# Nanobody contacts on a DUF1659 domain

A binder at this site had to accommodate hydrophobic side chains interspersed with polar and charged groups, covering the former without leaving the latter short of partners. The target was a DUF1659 domain-containing protein from the Terrabacteria group, and the binder was a nanobody. All structures were computational predictions, and all outcomes were calculated from their interfaces rather than measured.

Target sequence: MGKMQLLFSNEVTLDDNRSMRLEYKITENLKADSGEPYYGIQIAKYLGNNVEIDEIKGISYSKDKVEAIIKILYENVVTPISMVEIIDDLITLEAV

Starting nanobody: EVQLVESGGGLVQAGGSLRLSCVASGITVSGRNIAWYRQPPGNERDWVATIVADGTAYADSVKGRFTVSRDNAKNTLYLQMNSLEPEDTATYYCWDVSAKIWGQGTLVTVSS

Here is the predicted structure of the unmutated complex.
Amino acid sequence: MGKMQLLFSNEVTLDDNRSMRLEYKITENLKADSGEPYYGIQIAKYLGNNVEIDEIKGISYSKDKVEAIIKILYENVVTPISMVEIIDDLITLEAV
Amino acid sequence: EVQLVESGGGLVQAGGSLRLSCVASGITVSGRNIAWYRQPPGNERDWVATIVADGTAYADSVKGRFTVSRDNAKNTLYLQMNSLEPEDTATYYCWDVSAKIWGQGTLVTVSS
Repeated sequence: MGKMQLLFSNEVTLDDNRSMRLEYKITENLKADSGEPYYGIQIAKYLGNNVEIDEIKGISYSKDKVEAIIKILYENVVTPISMVEIIDDLITLEAV
Repeated sequence: EVQLVESGGGLVQAGGSLRLSCVASGITVSGRNIAWYRQPPGNERDWVATIVADGTAYADSVKGRFTVSRDNAKNTLYLQMNSLEPEDTATYYCWDVSAKIWGQGTLVTVSS
């Protein structure tokens, strides 16, 4: 059973005066073979009557590393449609 | 190889306008999340604006005064700054979130 914790929320005004609300959550899932927790990210976007949610369930066994990535996403107003590409790039950059 | 170059900064009187440019190479600006940040003298960098799929999000302190636009043919982002105040004095940077690449910055000084 996965667990989810809201780390950051943001409400920003777009250039057409619509208010966009974003929720950045860390997720925790247990590996089936080891029972060891591993962490992912969910972003939810609320804009008008639309809700857009995307998630990567398993990014790292390091909670601190995933929290650092989420902070970058929050600070830069990253939305669900872009999150997978940005997270993949951030993971690749750190591995170097 | 990924490079962002800011330009257009200078000295301007309060109430004036400036247009900053961020020219990208090694990436295309189309479809990327690129942000503008500024660093006031002696302070940390502050978020100014980010282009997202739904439009552009602005910090409250600049909303209504600053406008971001994109010219895909020139691979350039622009920051149009109007109604400038002395508090807008800072080095302005563009920032590619995916590559974690800053430009060299362009200094804007707003005199009273």

Numbering ran sequentially along each chain, without an antibody scheme. Residues below belong to the binder unless labelled as the target's. Initially, CDR3 lay against helical target residues N76, D89, L90 and L93, while CDR2 reached target D15, R18 and K45. Each round was compared with the baseline, the best design up to that point.

## CDR3 and the CDR2 tip

In round 1, W95L in CDR3 ranked better and became the baseline. Tryptophan had hydrogen-bonded to target N76, whereas leucine only grazed it. Elsewhere, T56 gained a backbone hydrogen bond to target D15, and S98 lost its bond to target D89. These contacts did not clearly explain the gain.

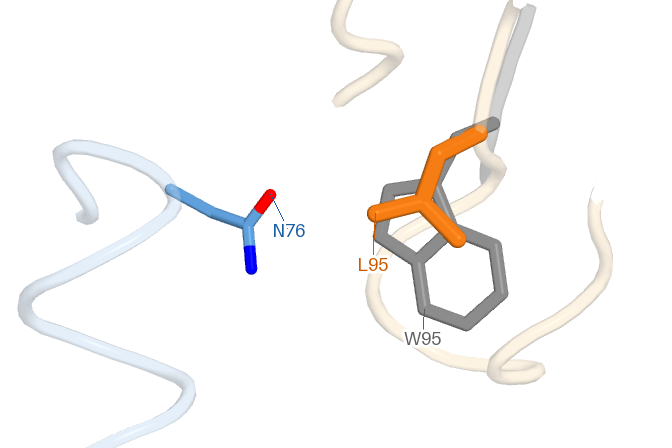
W95L beside target N76, with the old side chain gray, the new one orange and target residues blue. Dashes in these pictures mark polar contacts in a single prediction; the discussion ignores those that don't recur across predictions.

Round 2 combined D54S/L95W/K100L, which improved predicted binding and was carried forward. In CDR2, serine replaced a salt bridge to target K45 with a hydrogen bond, keeping the backbone bond to target R18. In CDR3, W95 regained target N76, and L100 touched target L93, where lysine had also reached I72 and L90. R32 formed salt bridges to target E85 and D89. Leucine plausibly suited its nonpolar neighbor, but no edit could be credited alone.

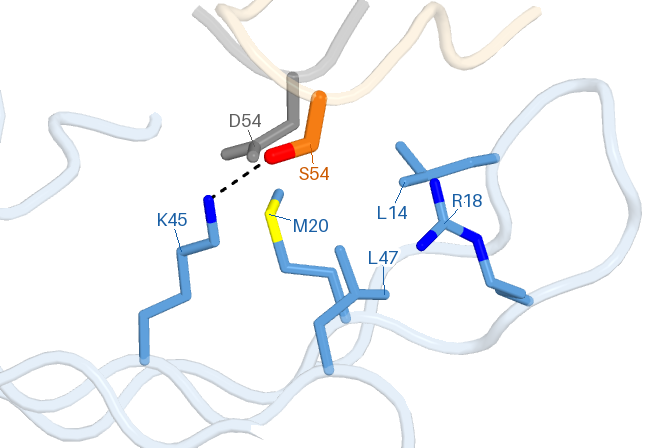
D54S with target R18, K45 and L47.

## CDR1 and the neighboring loops

A57G, the CDR2 edit of round 3, ranked worse. Alanine had brushed target V12, T13 and L14, while glycine made no stable contact. The binder shifted, losing the R32 salt bridges as framework Y37 engaged target E75 and N76. Added backbone flexibility may have been responsible.

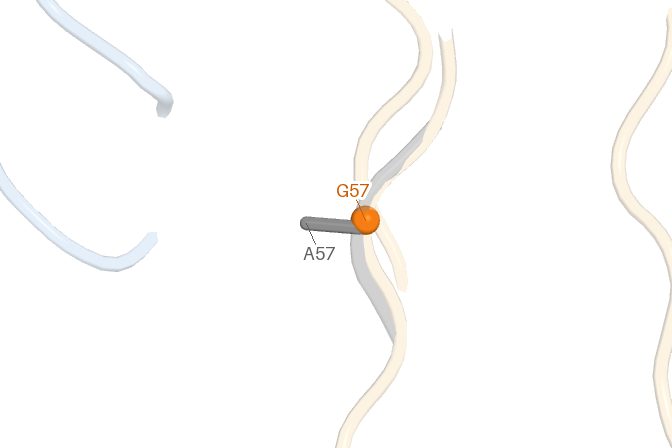
A57G, with the old binder superimposed on the new pose.

With R32H/N33M/L100V in round 4, predicted affinity fell sharply. In CDR1, histidine lost arginine's salt bridges. Methionine still touched target V78 but could not reproduce asparagine's hydrogen bonds to target S82 and the backbone of N76 and V77. V100 stayed against target L93. The pose moved, and the lost polar pairing was a likely cost.

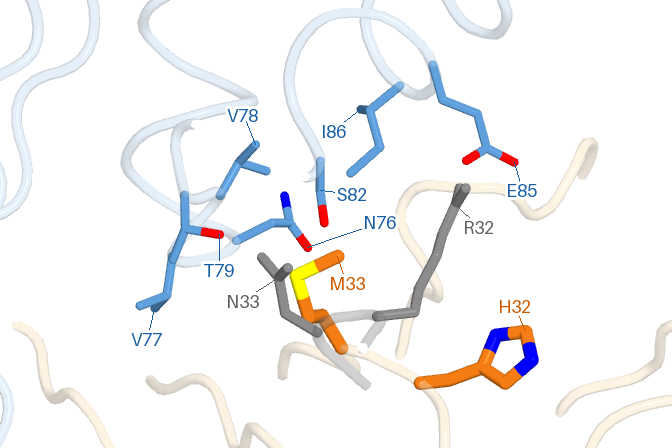
N33M and R32H near target N76, V77, S82 and E85.

Round 5 introduced R32P/Y58F/V97A and ranked far worse. No reliable pose emerged, so the new contacts were unknown. Proline removed the charge facing target E85 and D89, Y58 lost its hydroxyl near target D15, and alanine shortened a CDR3 side chain that had rested on target N76 and I86.

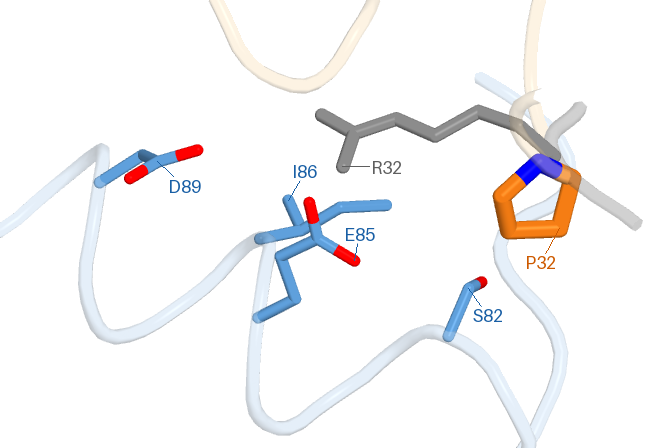
R32P with target E85, I86 and D89.

S54L/S98N/L100K, in round 6, was predicted to weaken binding greatly. L54 exchanged its bonds to target R18 and K45 for a backbone bond to target D15. In CDR3, N98 lost serine's hydrogen bond to target D89. K100 formed a salt bridge to that aspartate, but R32 lost its own as the binder shifted.

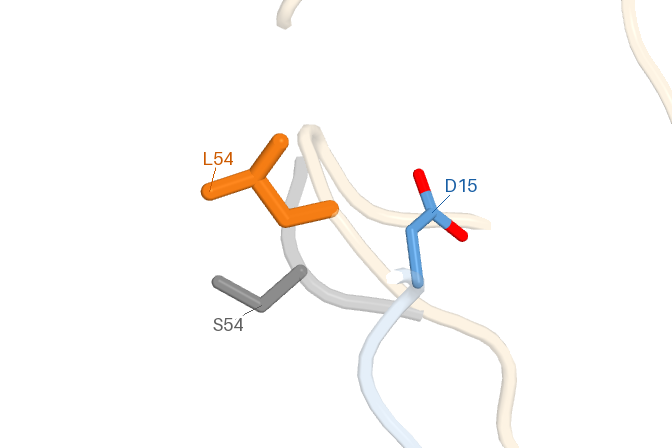
S54L near target D15, with the old binder superimposed on the new pose.

Round 7 tested G31P/N33S/L100W, and predicted binding was much reduced. W100 spread across target I72, L90, L93 and A95. In CDR1, however, P31 lost glycine's faint contact with target I81, and S33 kept only the bond to the target N76 backbone. The pose changed, and wider hydrophobic coverage apparently failed to compensate.

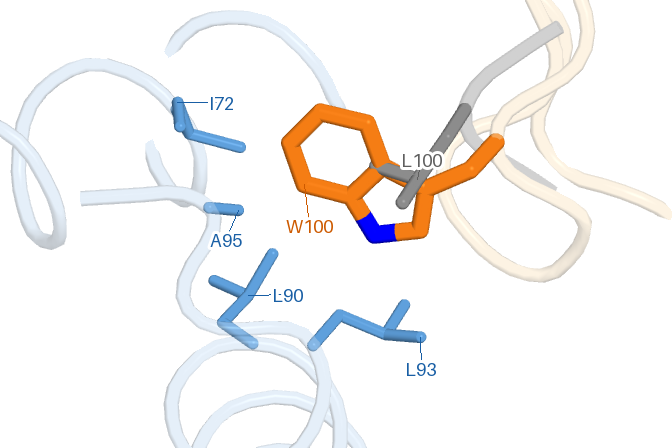
L100W with target I72, L90, L93 and A95.

R32Y/G55Y/V97G/S98G ranked far worse in round 8 and gave no dependable pose. It removed arginine's charge and the CDR3 side chains facing target N76, I86 and D89. It also placed a ring where CDR2 glycine had skimmed target L14 and D15. Any of these could have disrupted the fit.

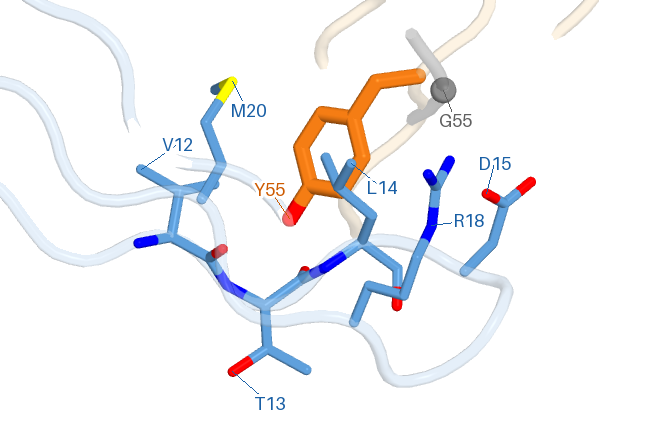
G55Y near target L14 and D15, with the variant superimposed on the earlier pose.

## CDR2 and the target strands

In round 9, T28S/V52F raised predicted affinity and became the baseline. Position 28 in CDR1 had no lasting target contact before or after. V52 had touched target M20 and T79, whereas F52 lay against target V12, L14, M20 and V77. The larger ring probably drove the gain by covering this hydrophobic cluster, although it was not tested alone.

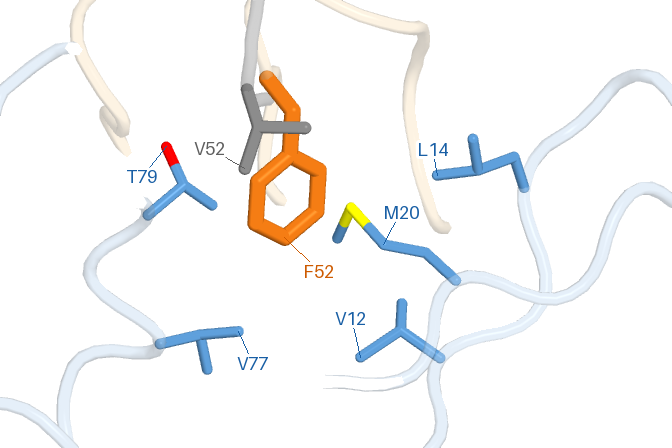
V52F with target V12, L14, M20 and V77.

G55A/V97I ranked far worse in round 10. A55 pressed against target L14, and I97 added target I72 to valine's contacts with N76 and I86. Meanwhile, S54 lost its bonds to target R18 and K45, suggesting that the added methyl at 55 disturbed the CDR2 turn.

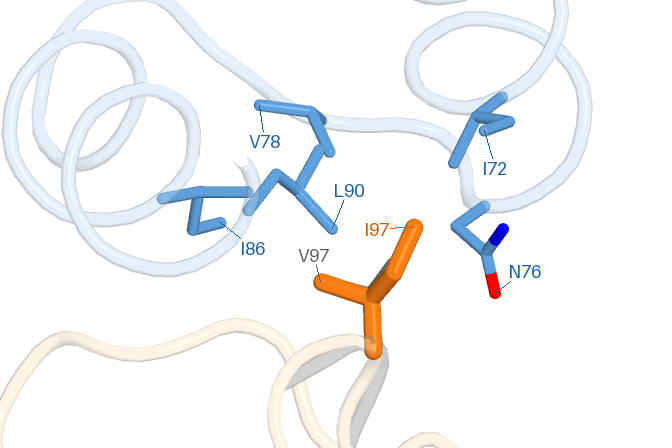
V97I with target I72, N76 and I86.

Round 11 made the single CDR1 edit R32K, which reduced predicted binding. Lysine kept the salt bridge to target E85 but lost target D89 and I86. In this pose, arginine's longer reach and broad charged group seemed to matter beyond charge alone.

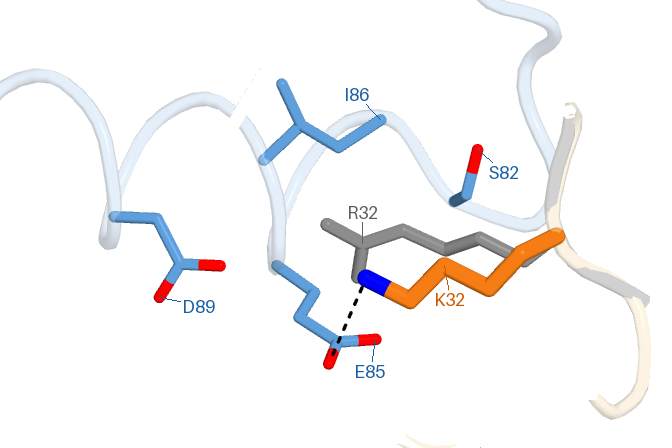
R32K with target E85, I86 and D89.

S54Y/Y58K/L100M, in round 12, ranked worse. Y54 traded its hydrogen bond to target K45 for one to target E52 and covered target M20, K45, L47 and T79. K58 formed a salt bridge to target D15, and M100 added target L90. The richer contacts did not account for the decline.

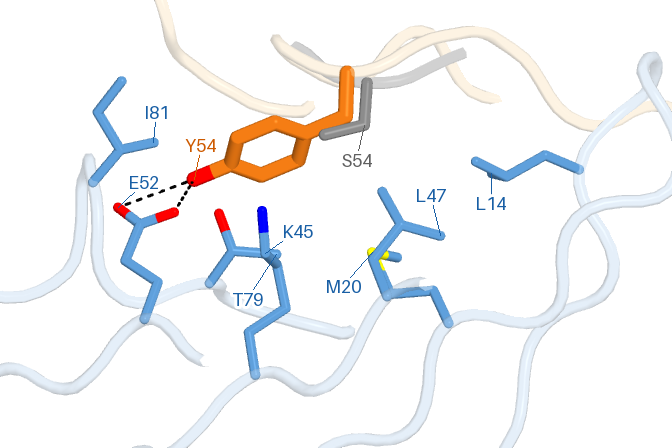
S54Y with target M20, K45, L47, E52 and T79.

After G31D/A57S in round 13, predicted binding was essentially unchanged, and the baseline stayed. D31 made no persistent contact, while S57 replaced alanine's light touch on target V12 and T13 with a hydrogen bond to target N10. The binder shifted, gaining Y37 contacts with target E75 and losing the R32 salt bridges, changes that may have cancelled.

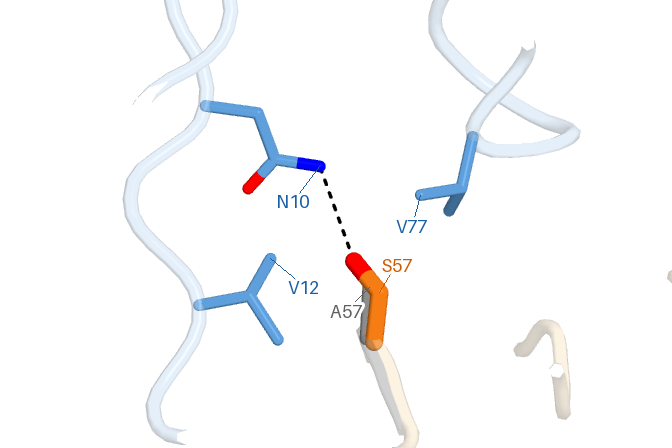
A57S with target N10, V12 and V77, with the old binder superimposed on the new pose.

Round 14 brought G55A/T56K/V97I and a steep fall in predicted affinity. K56 kept the backbone-to-backbone bond with target D15 but lost threonine's additional bond there. A55 and I97 made the same contacts as in round 10, and S54 again let go of target R18 and K45.

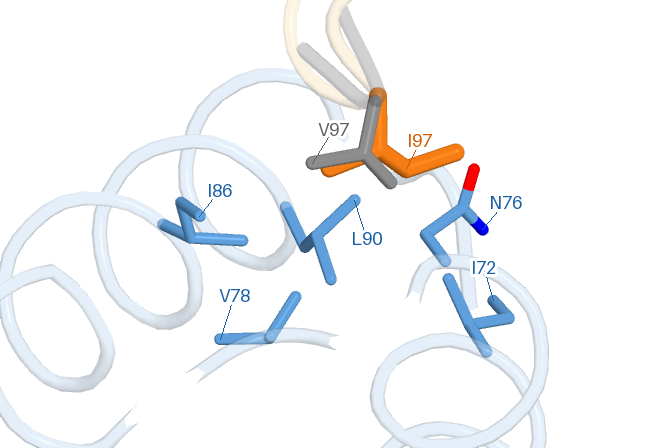
V97I near target I72, N76 and I86.

## CDR2 and CDR3 around target N10 and N76

In round 15, A57S/Y58A/V97I/A99S was predicted to strengthen binding and became the baseline. S57 bonded to target N10, A58 gave up tyrosine's contact with target D15, and I97 rested on target N76 and I86. Position 99 in CDR3 remained off the interface. The pose shifted, exchanging the R32 salt bridges for Y37 contacts with target E75 and an N33 bond to the target N76 backbone. No edit was isolated, but isoleucine's tolerance here made G55A the likelier liability in rounds 10 and 14.

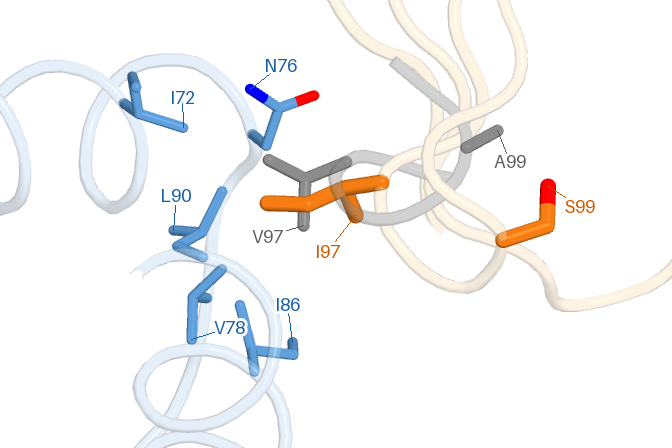
V97I and A99S near target I72, N76 and I86.

W95F, in round 16, ranked about the same and was not adopted. Phenylalanine kept the contact with target N76 but lost I72. L100 gained target L90, while framework W47 lost target Y74. Either aromatic ring appeared adequate.

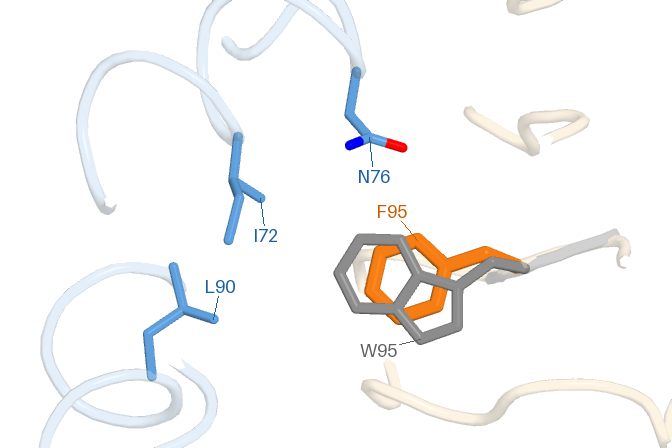
W95F with target I72, N76 and L90.

## What the site favored

The best design came from round 15 and ranked far better than the start, with a confidently predicted interface. It carried T28S/V52F/D54S/A57S/Y58A/V97I/A99S/K100L.

Final nanobody: EVQLVESGGGLVQAGGSLRLSCVASGISVSGRNIAWYRQPPGNERDWVATIFASGTSAADSVKGRFTVSRDNAKNTLYLQMNSLEPEDTATYYCWDISSLIWGQGTLVTVSS

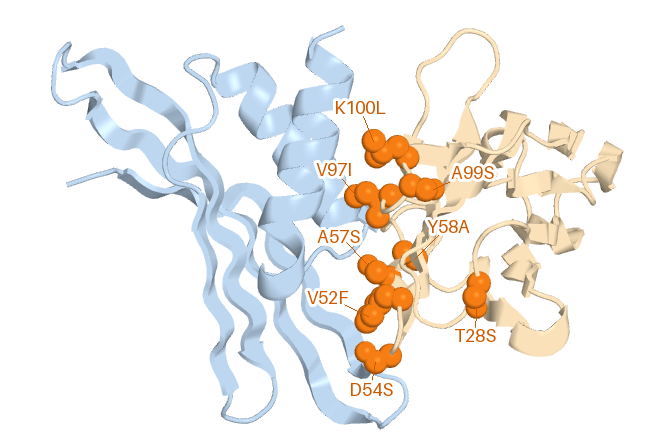
The final complex, with the target pale blue, the binder pale orange and side chains differing from the start as orange spheres.

The predictions favored an aromatic side chain at 52 over target V12, L14, M20 and V77. They also favored hydrophobic CDR3 residues: I97 against target N76 and I86, and L100 against target L93. Position 95, beside target N76, accepted tryptophan, phenylalanine and, in the starting context, leucine.

Polar contacts centered on target E75, N76 and V77, held by N33 and Y37 with support from W47 and T50. Small serines fitted at 54, whose backbone ultimately bonded to target D15, and at 57, facing target N10. Arginine was preferable to lysine at 32 while it bridged target E85 and D89, although the final pose did without those bridges.

The predictions argued against glycine at 57 and, less directly because the edits were combined, against replacing N33, G55 or S98 or shrinking position 97. Extra bulk or new salt bridges did not by themselves ensure better predicted binding.